A nanobody against the DUF7455 domain-containing protein of Arcanobacterium

This site posed a problem of mixed chemistry. Lysine, histidine and tyrosine on its helices lay near hydrophobic strand residues and a loop bearing aspartate and cysteines. A binder had to cover the nonpolar surface without stranding polar groups, which are costly to remove from water.

Target sequence: MNEKHEEFLESSNQDTYKLTTLDRCDACGAQAYVRAQMPFGVLLFCAHHAKKYQEKISQLATSVLDETYRIQA

Starting nanobody: QVQLVESGGGLVQAGGSLRLSCAASGFTVRRNTMRWYRQAPGKEREWVAAIEDDGGPTYYADSVKGRFTISRDNAKNTVYLQMNSLKPEDTAVYYCNVLRLYGDEDPGVYWGQGTQVTVSA

A model of the two together, with the target as the first chain:
């Protein structure tokens, strides 16, 4: 993820989400709501797998974009 | 030292079947999430299927659900993708991939070289 013109804080509201329905969880293929920047590359997770792997994401990720607030009914 | 080698691709008629293999070395498929991706000419790489390390839940993209089956043989350290009812839209290079997140020396995402699958109408 390049930090220039696409900073993760540039759009903090719901109308300008960075993750779309084309972004799929790397574990299960469901819609991704979390993007983790790892030293070895970017990983995408649905809410379930982001929670399952939260400790490892916390240990390894250099940054995390978390849009799971979008899943509220 | 992590290596993934795909095989089993080829040319097949629509409606036919192929079985892809992914032979792994330098790690065990049992302990890691193994995945298949594909990339058609001019398109982005697309996730196809995954098999987790925690007792074997499997997952599939909607476009292949019911037609493709991911499995593994821990004794051979190999992952398979059985592809049935193939369509021209399944034409792509298929890649095996491992997600290593556990406390091994080299956590990361590792890719094979890919194997070409071509489905003729």

Residues are numbered sequentially along each chain, not by an antibody scheme. All structures and binding changes were computed, not measured. Each variant was built on and compared with the template, the best design so far. The first template had no reliably modelled binding position.

1. Predicted affinity following Gly108Ser, in CDR3, turned out lower. Serine restricts a backbone more than glycine, but neither design docked convincingly, so no contact explained the decline. The template was retained.

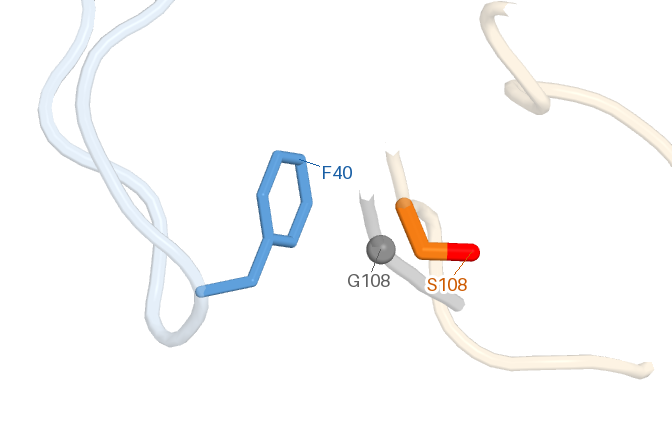
Gly108Ser near target Phe40, with the old side chain gray, the new one orange and target residues blue. Each close-up shows one of several predicted models, with close polar atoms joined by dashes; the text follows the consensus of the predictions, so the two can differ.

2. With Arg35Ile in CDR1 and Val109Ser in CDR3, affinity was predicted to fall. The pair removed a positive charge and made position 109 polar. The binding position remained uncertain, leaving the cause unknown, and the variant was dropped.

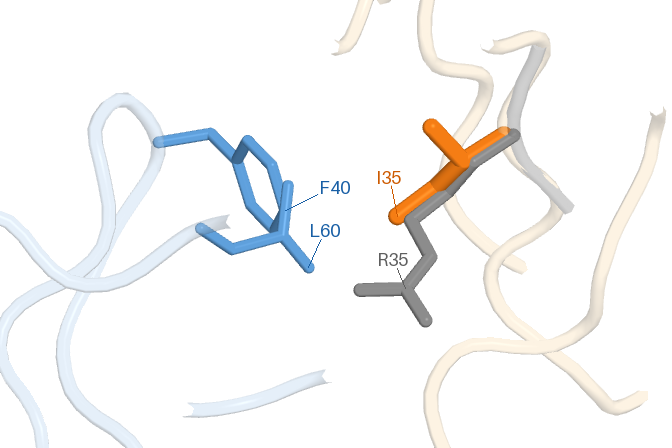
Arg35Ile with target Phe40 and Leu60, the old binder overlaid on the new pose.

3. For the Arg35Ile, Pro107Val and Val109Ser variant, the computed strength of binding grew. A defined complex emerged, in which Ile35 grazed target Asp26, Val107 in CDR3 grazed target Phe40, and Ser109 had no stable partner. Only Pro107Val distinguished this from variant 2, so releasing proline's backbone constraint may have let the loop settle in this background. This became the template.

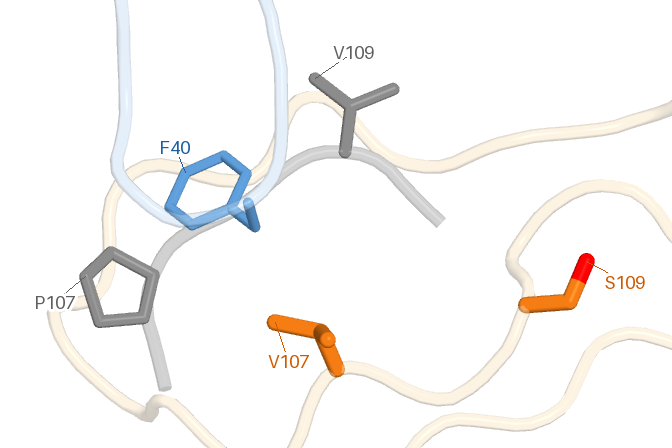
Pro107Val and Val109Ser with target Phe40, the old binder overlaid on the new pose.

4. Modelled affinity following Asp53Leu and Asp54Ser, both in CDR2, was much lower. Asp53 had formed a salt bridge with target Lys52, while Asp54 had no lasting contact. The variant had no dependable pose, plausibly because it lost negative charge facing the lysine. Both aspartates stayed.

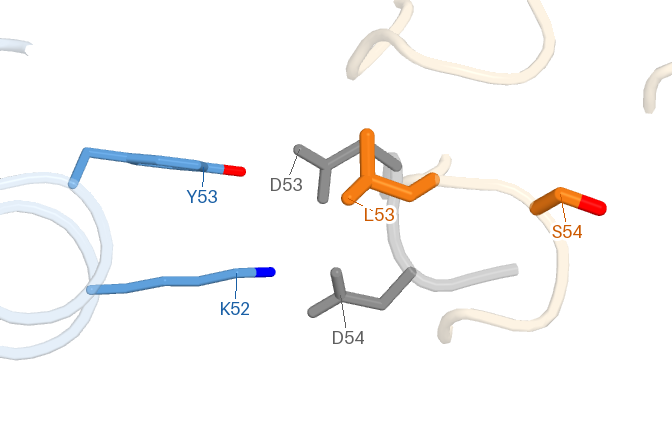
Asp53Leu and Asp54Ser with target Lys52 and Tyr53, the variant overlaid on the earlier pose.

5. When the binder carried Arg30Ser in CDR1 and Tyr59Lys in CDR2, its predicted affinity rose. Neither residue at position 30 held a target contact, and Lys59 lay against target Cys28 as tyrosine had. The contacts did not account for the gain. Both substitutions entered the template.

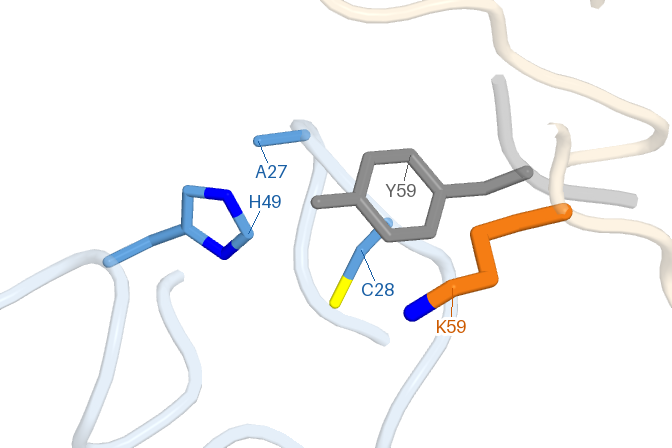
Tyr59Lys with target Ala27, Cys28 and His49.

6. For the Pro57Thr variant, altered in CDR2, the expected strength of binding increased. Neither proline nor threonine engaged the target steadily, and binder Glu52 lost its salt bridge to target Lys52. Any benefit was presumably indirect, perhaps through a less constrained backbone. Thr57 was carried forward.

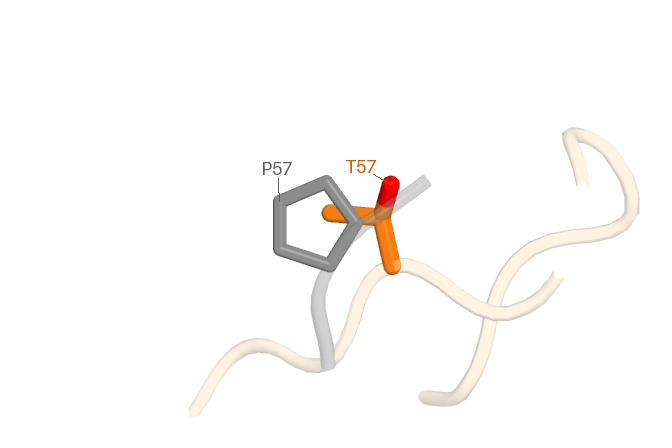
Pro57Thr, with no target residue close enough to be drawn.

7. Predicted affinity following Asp53Asn in CDR2, with Leu101Phe and Tyr102Lys in CDR3, turned out far lower. In the template, Asp53 paired with target Lys52, and Leu101 nestled against target Leu43, Phe45 and Tyr53. Tyr102 hydrogen-bonded to that lysine and leaned on the target tyrosine. The variant had no credible pose, and the effects of charge and bulk could not be separated. It was discarded.

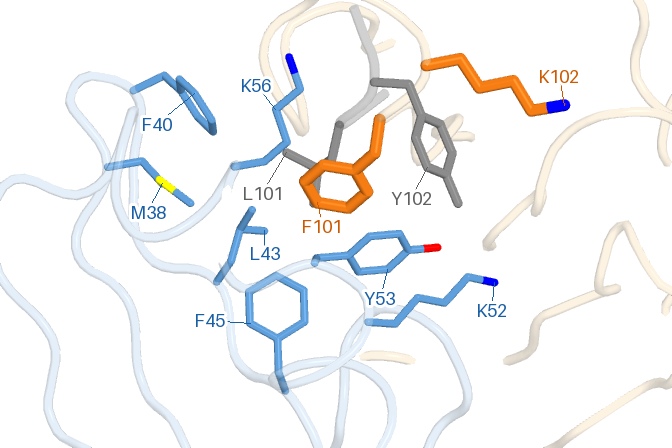
Leu101Phe and Tyr102Lys with target residues including Leu43, Phe45, Lys52 and Tyr53.

8. With Glu52Asp and Lys59Tyr in CDR2, affinity was predicted to fall sharply. Glu52 had hydrogen-bonded to target His49, whereas the shorter aspartate only brushed target Phe40 in a shifted pose. Position 59 moved from target Cys28 to Pro39 and Phe40, and CDR3 lost contacts with target Tyr53 and Lys56. Glutamate's reach may have helped orient the binder. The template stood.

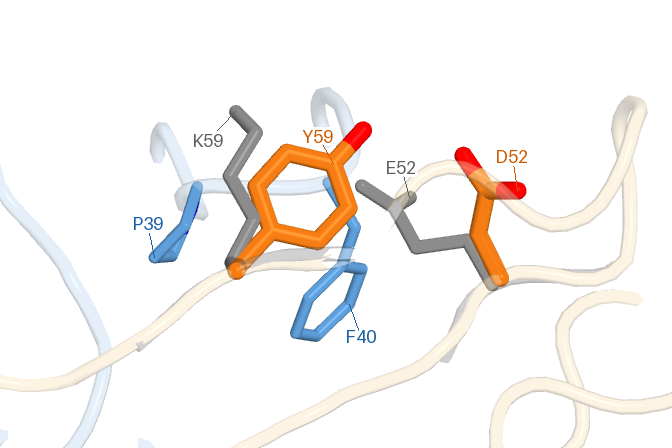
Lys59Tyr and Glu52Asp with target Pro39 and Phe40, the old binder overlaid on the new pose.

9. For the Lys59Tyr and Tyr102Lys variant, the computed strength of binding grew. Tyr59 rested on target Cys28 as lysine had, which cast suspicion on Glu52Asp in variant 8. Lys102 gave up tyrosine's hydrogen bond and packing and sat near target Lys52, normally a repulsive arrangement. However, binder Thr33 gained a hydrogen bond to target Tyr53, and binder Glu52 packed against target His49 and regained its salt bridge to Lys52. These gains may have outweighed the repulsion. Both substitutions were adopted.

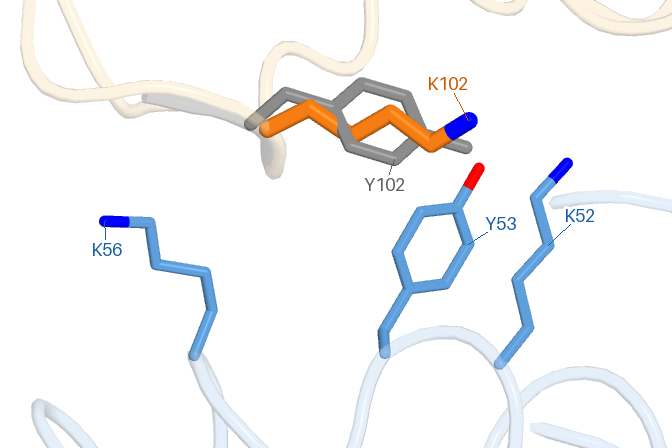
Tyr102Lys with target Lys52, Tyr53 and Lys56.

10. Modelled affinity following Ile35Arg in CDR1 and Gly103Asp in CDR3 was much lower. Where isoleucine had grazed target Asp26, arginine packed against it, formed a salt bridge and hydrogen-bonded to its backbone. Binder Val107 also packed on target Phe40. Yet framework Tyr37 and Trp47 lost their hold on Asp26, and Asp103 merely brushed target Lys56, to which glycine's backbone had hydrogen-bonded. The new contacts apparently did not repay these losses, and the template was kept.

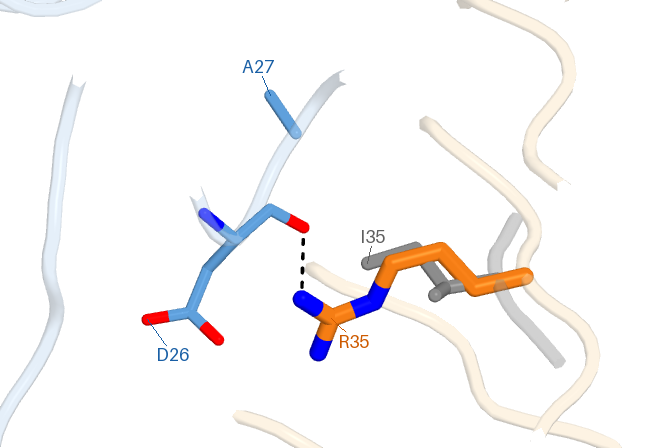
Ile35Arg with target Asp26 and Ala27.

11. When the binder carried Glu52Asp and Tyr59Ser in CDR2 and Leu101Ser in CDR3, its predicted affinity dropped steeply. Glu52 had engaged target His49 and Lys52, Tyr59 had covered Cys28, and Leu101 had occupied the target's hydrophobic patch. No reliable complex remained. The three smaller side chains probably offered too little reach and nonpolar surface, and none was kept.

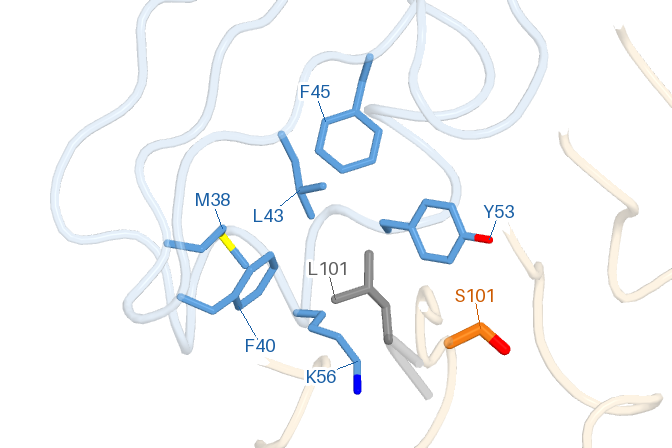
Leu101Ser with target residues including Leu43, Phe45 and Tyr53.

12. For the variant with Ile35Arg alone, the expected strength of binding shrank greatly. Arginine again replaced a glancing contact with packing, a backbone hydrogen bond and a salt bridge at target Asp26, and binder Val107 reached target Leu60. But binder Trp47 lost its grip on Asp26, and Glu52 its packing on target His49. Arginine thus sufficed for the predicted loss, seemingly by displacing better-fitting neighbours. Ile35 stayed.

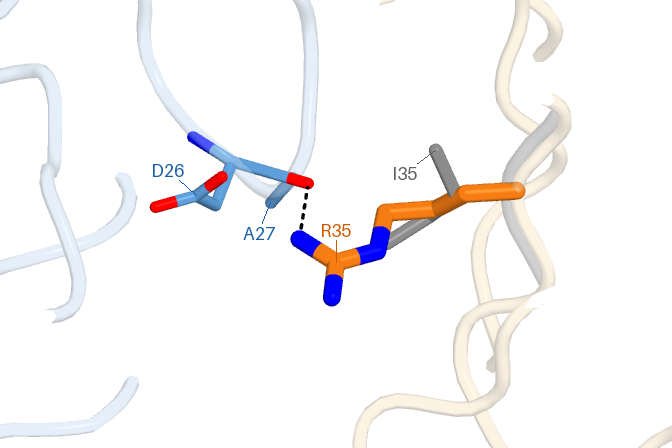
Ile35Arg as a single substitution, with target Asp26 and Ala27.

13. Predicted affinity following Asp54Thr in CDR2, with Leu99Arg and Gly103Ile in CDR3, turned out far lower. In this template, Asp54 formed a salt bridge with target Lys52, Leu99 lay on target Leu43, and the Gly103 backbone bonded to target Lys56. The variant could not be placed reliably. Lost charge pairing, a charge on nonpolar surface or a crowded loop could each have contributed. It was set aside.

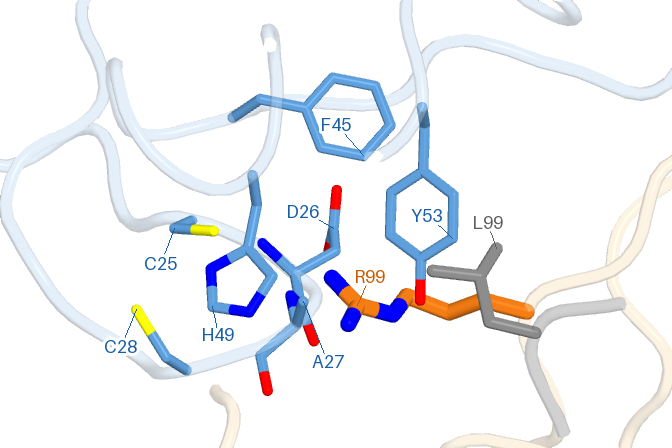
Leu99Arg with target residues including Asp26, Phe45 and Tyr53, the variant overlaid on the earlier pose.

14. With Leu99Ile and Gly103Lys in CDR3, affinity was predicted to fall sharply. No trustworthy pose replaced the template's contacts with target Leu43 and Lys56. Isoleucine preserved hydrophobicity but moved the branch point, while lysine added bulk and like charge near Lys56. Either may have disturbed the fit, and the template was unchanged.

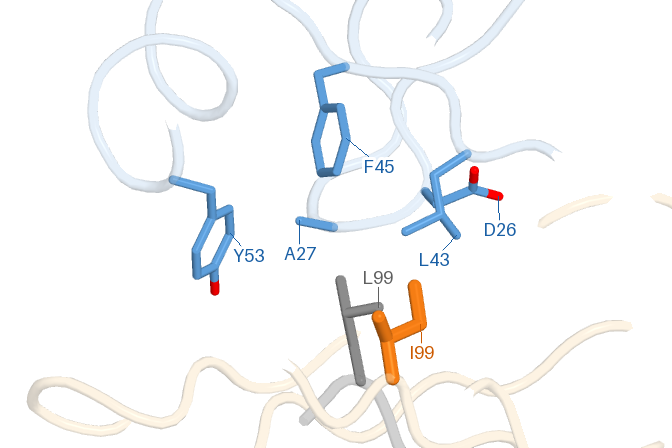
Leu99Ile with target residues including Leu43, Phe45 and Tyr53.

15. For the Leu101Phe and Gly108Asp variant, both changes in CDR3, the computed strength of binding declined greatly. Phenylalanine kept leucine's partners and added target Met38 and Lys56, while Asp108 lost glycine's light touch on target Phe40. Binder Ile35, Asp53 and Leu99 gained contacts, but Gly103 and Asp104 released target Lys56, and Ser109 left Phe40. Broader packing apparently did not compensate for these lost anchors. Neither substitution was retained.

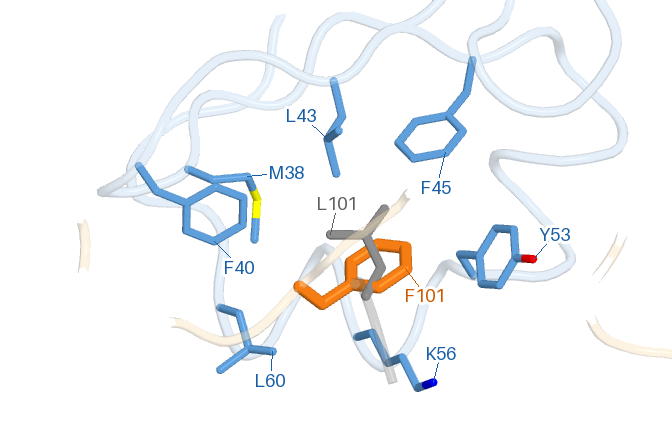
Leu101Phe with target residues including Met38, Phe45 and Lys56, the old binder overlaid on the new pose.

16. Modelled affinity following Thr33Lys in CDR1, with Leu99Arg and Gly108Asp in CDR3, was much lower. Thr33 had hydrogen-bonded to target Tyr53, Leu99 had packed on Leu43, and Gly108 had skimmed Phe40. The variant lacked a convincing pose, possibly because it brought three charges to uncharged partners. It was not adopted.

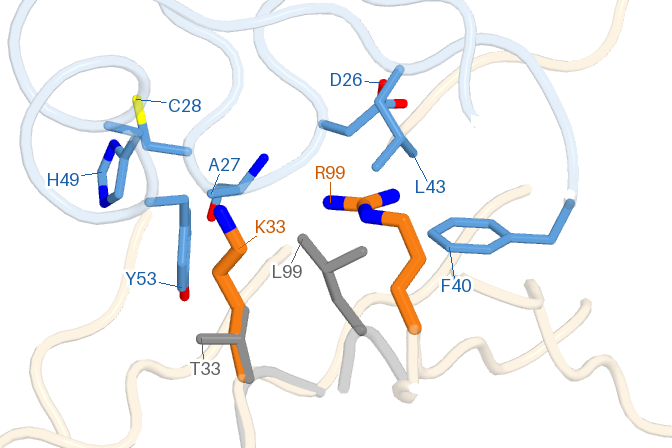
Leu99Arg and Thr33Lys with target residues including Leu43, His49 and Tyr53, the variant overlaid on the earlier pose.

Variant 9 was the best design overall, with a confidently modelled interface and far stronger predicted binding than the start. It carried Arg30Ser, Arg35Ile, Pro57Thr, Tyr102Lys, Pro107Val and Val109Ser.

Final nanobody: QVQLVESGGGLVQAGGSLRLSCAASGFTVSRNTMIWYRQAPGKEREWVAAIEDDGGTTYYADSVKGRFTISRDNAKNTVYLQMNSLKPEDTAVYYCNVLRLKGDEDVGSYWGQGTQVTVSA

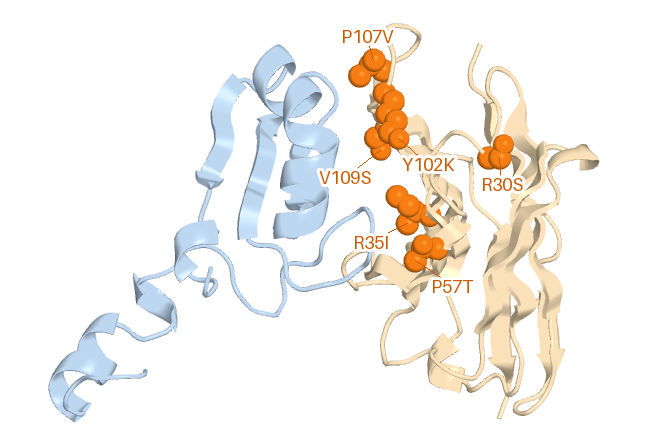
The final complex, with the target pale blue, the binder pale orange and side chains that differ from the start as orange spheres.

The predictions favored a hydrophobic contact flanked by polar anchors. Binder Leu99 met target Leu43, and Leu101 covered Leu43, Phe45 and Tyr53. Acidic side chains answered the target's lysines: binder Glu52, Asp53 and Asp54 at Lys52, and Asp104 at Lys56, aided by the Gly103 backbone. Glu52 also reached target His49, and the small hydroxyl side chain of Thr33 bonded to target Tyr53. Aromatic Tyr37, Trp47 and Tyr59 held the target loop around Asp26 and Cys28, though lysine also served at position 59. Binder Ser109 rested on target Phe40.

The predictions also favored replacing the binder's prolines at 57 and 107, and tolerated Lys102 beside a like charge. Their clearest warning was against arginine at 35, despite its salt bridge. Variants that shortened or neutralized the CDR2 acids, replaced either leucine, or gave side chains to Gly103 or Gly108 also fared poorly, although mostly in combinations that left individual blame uncertain.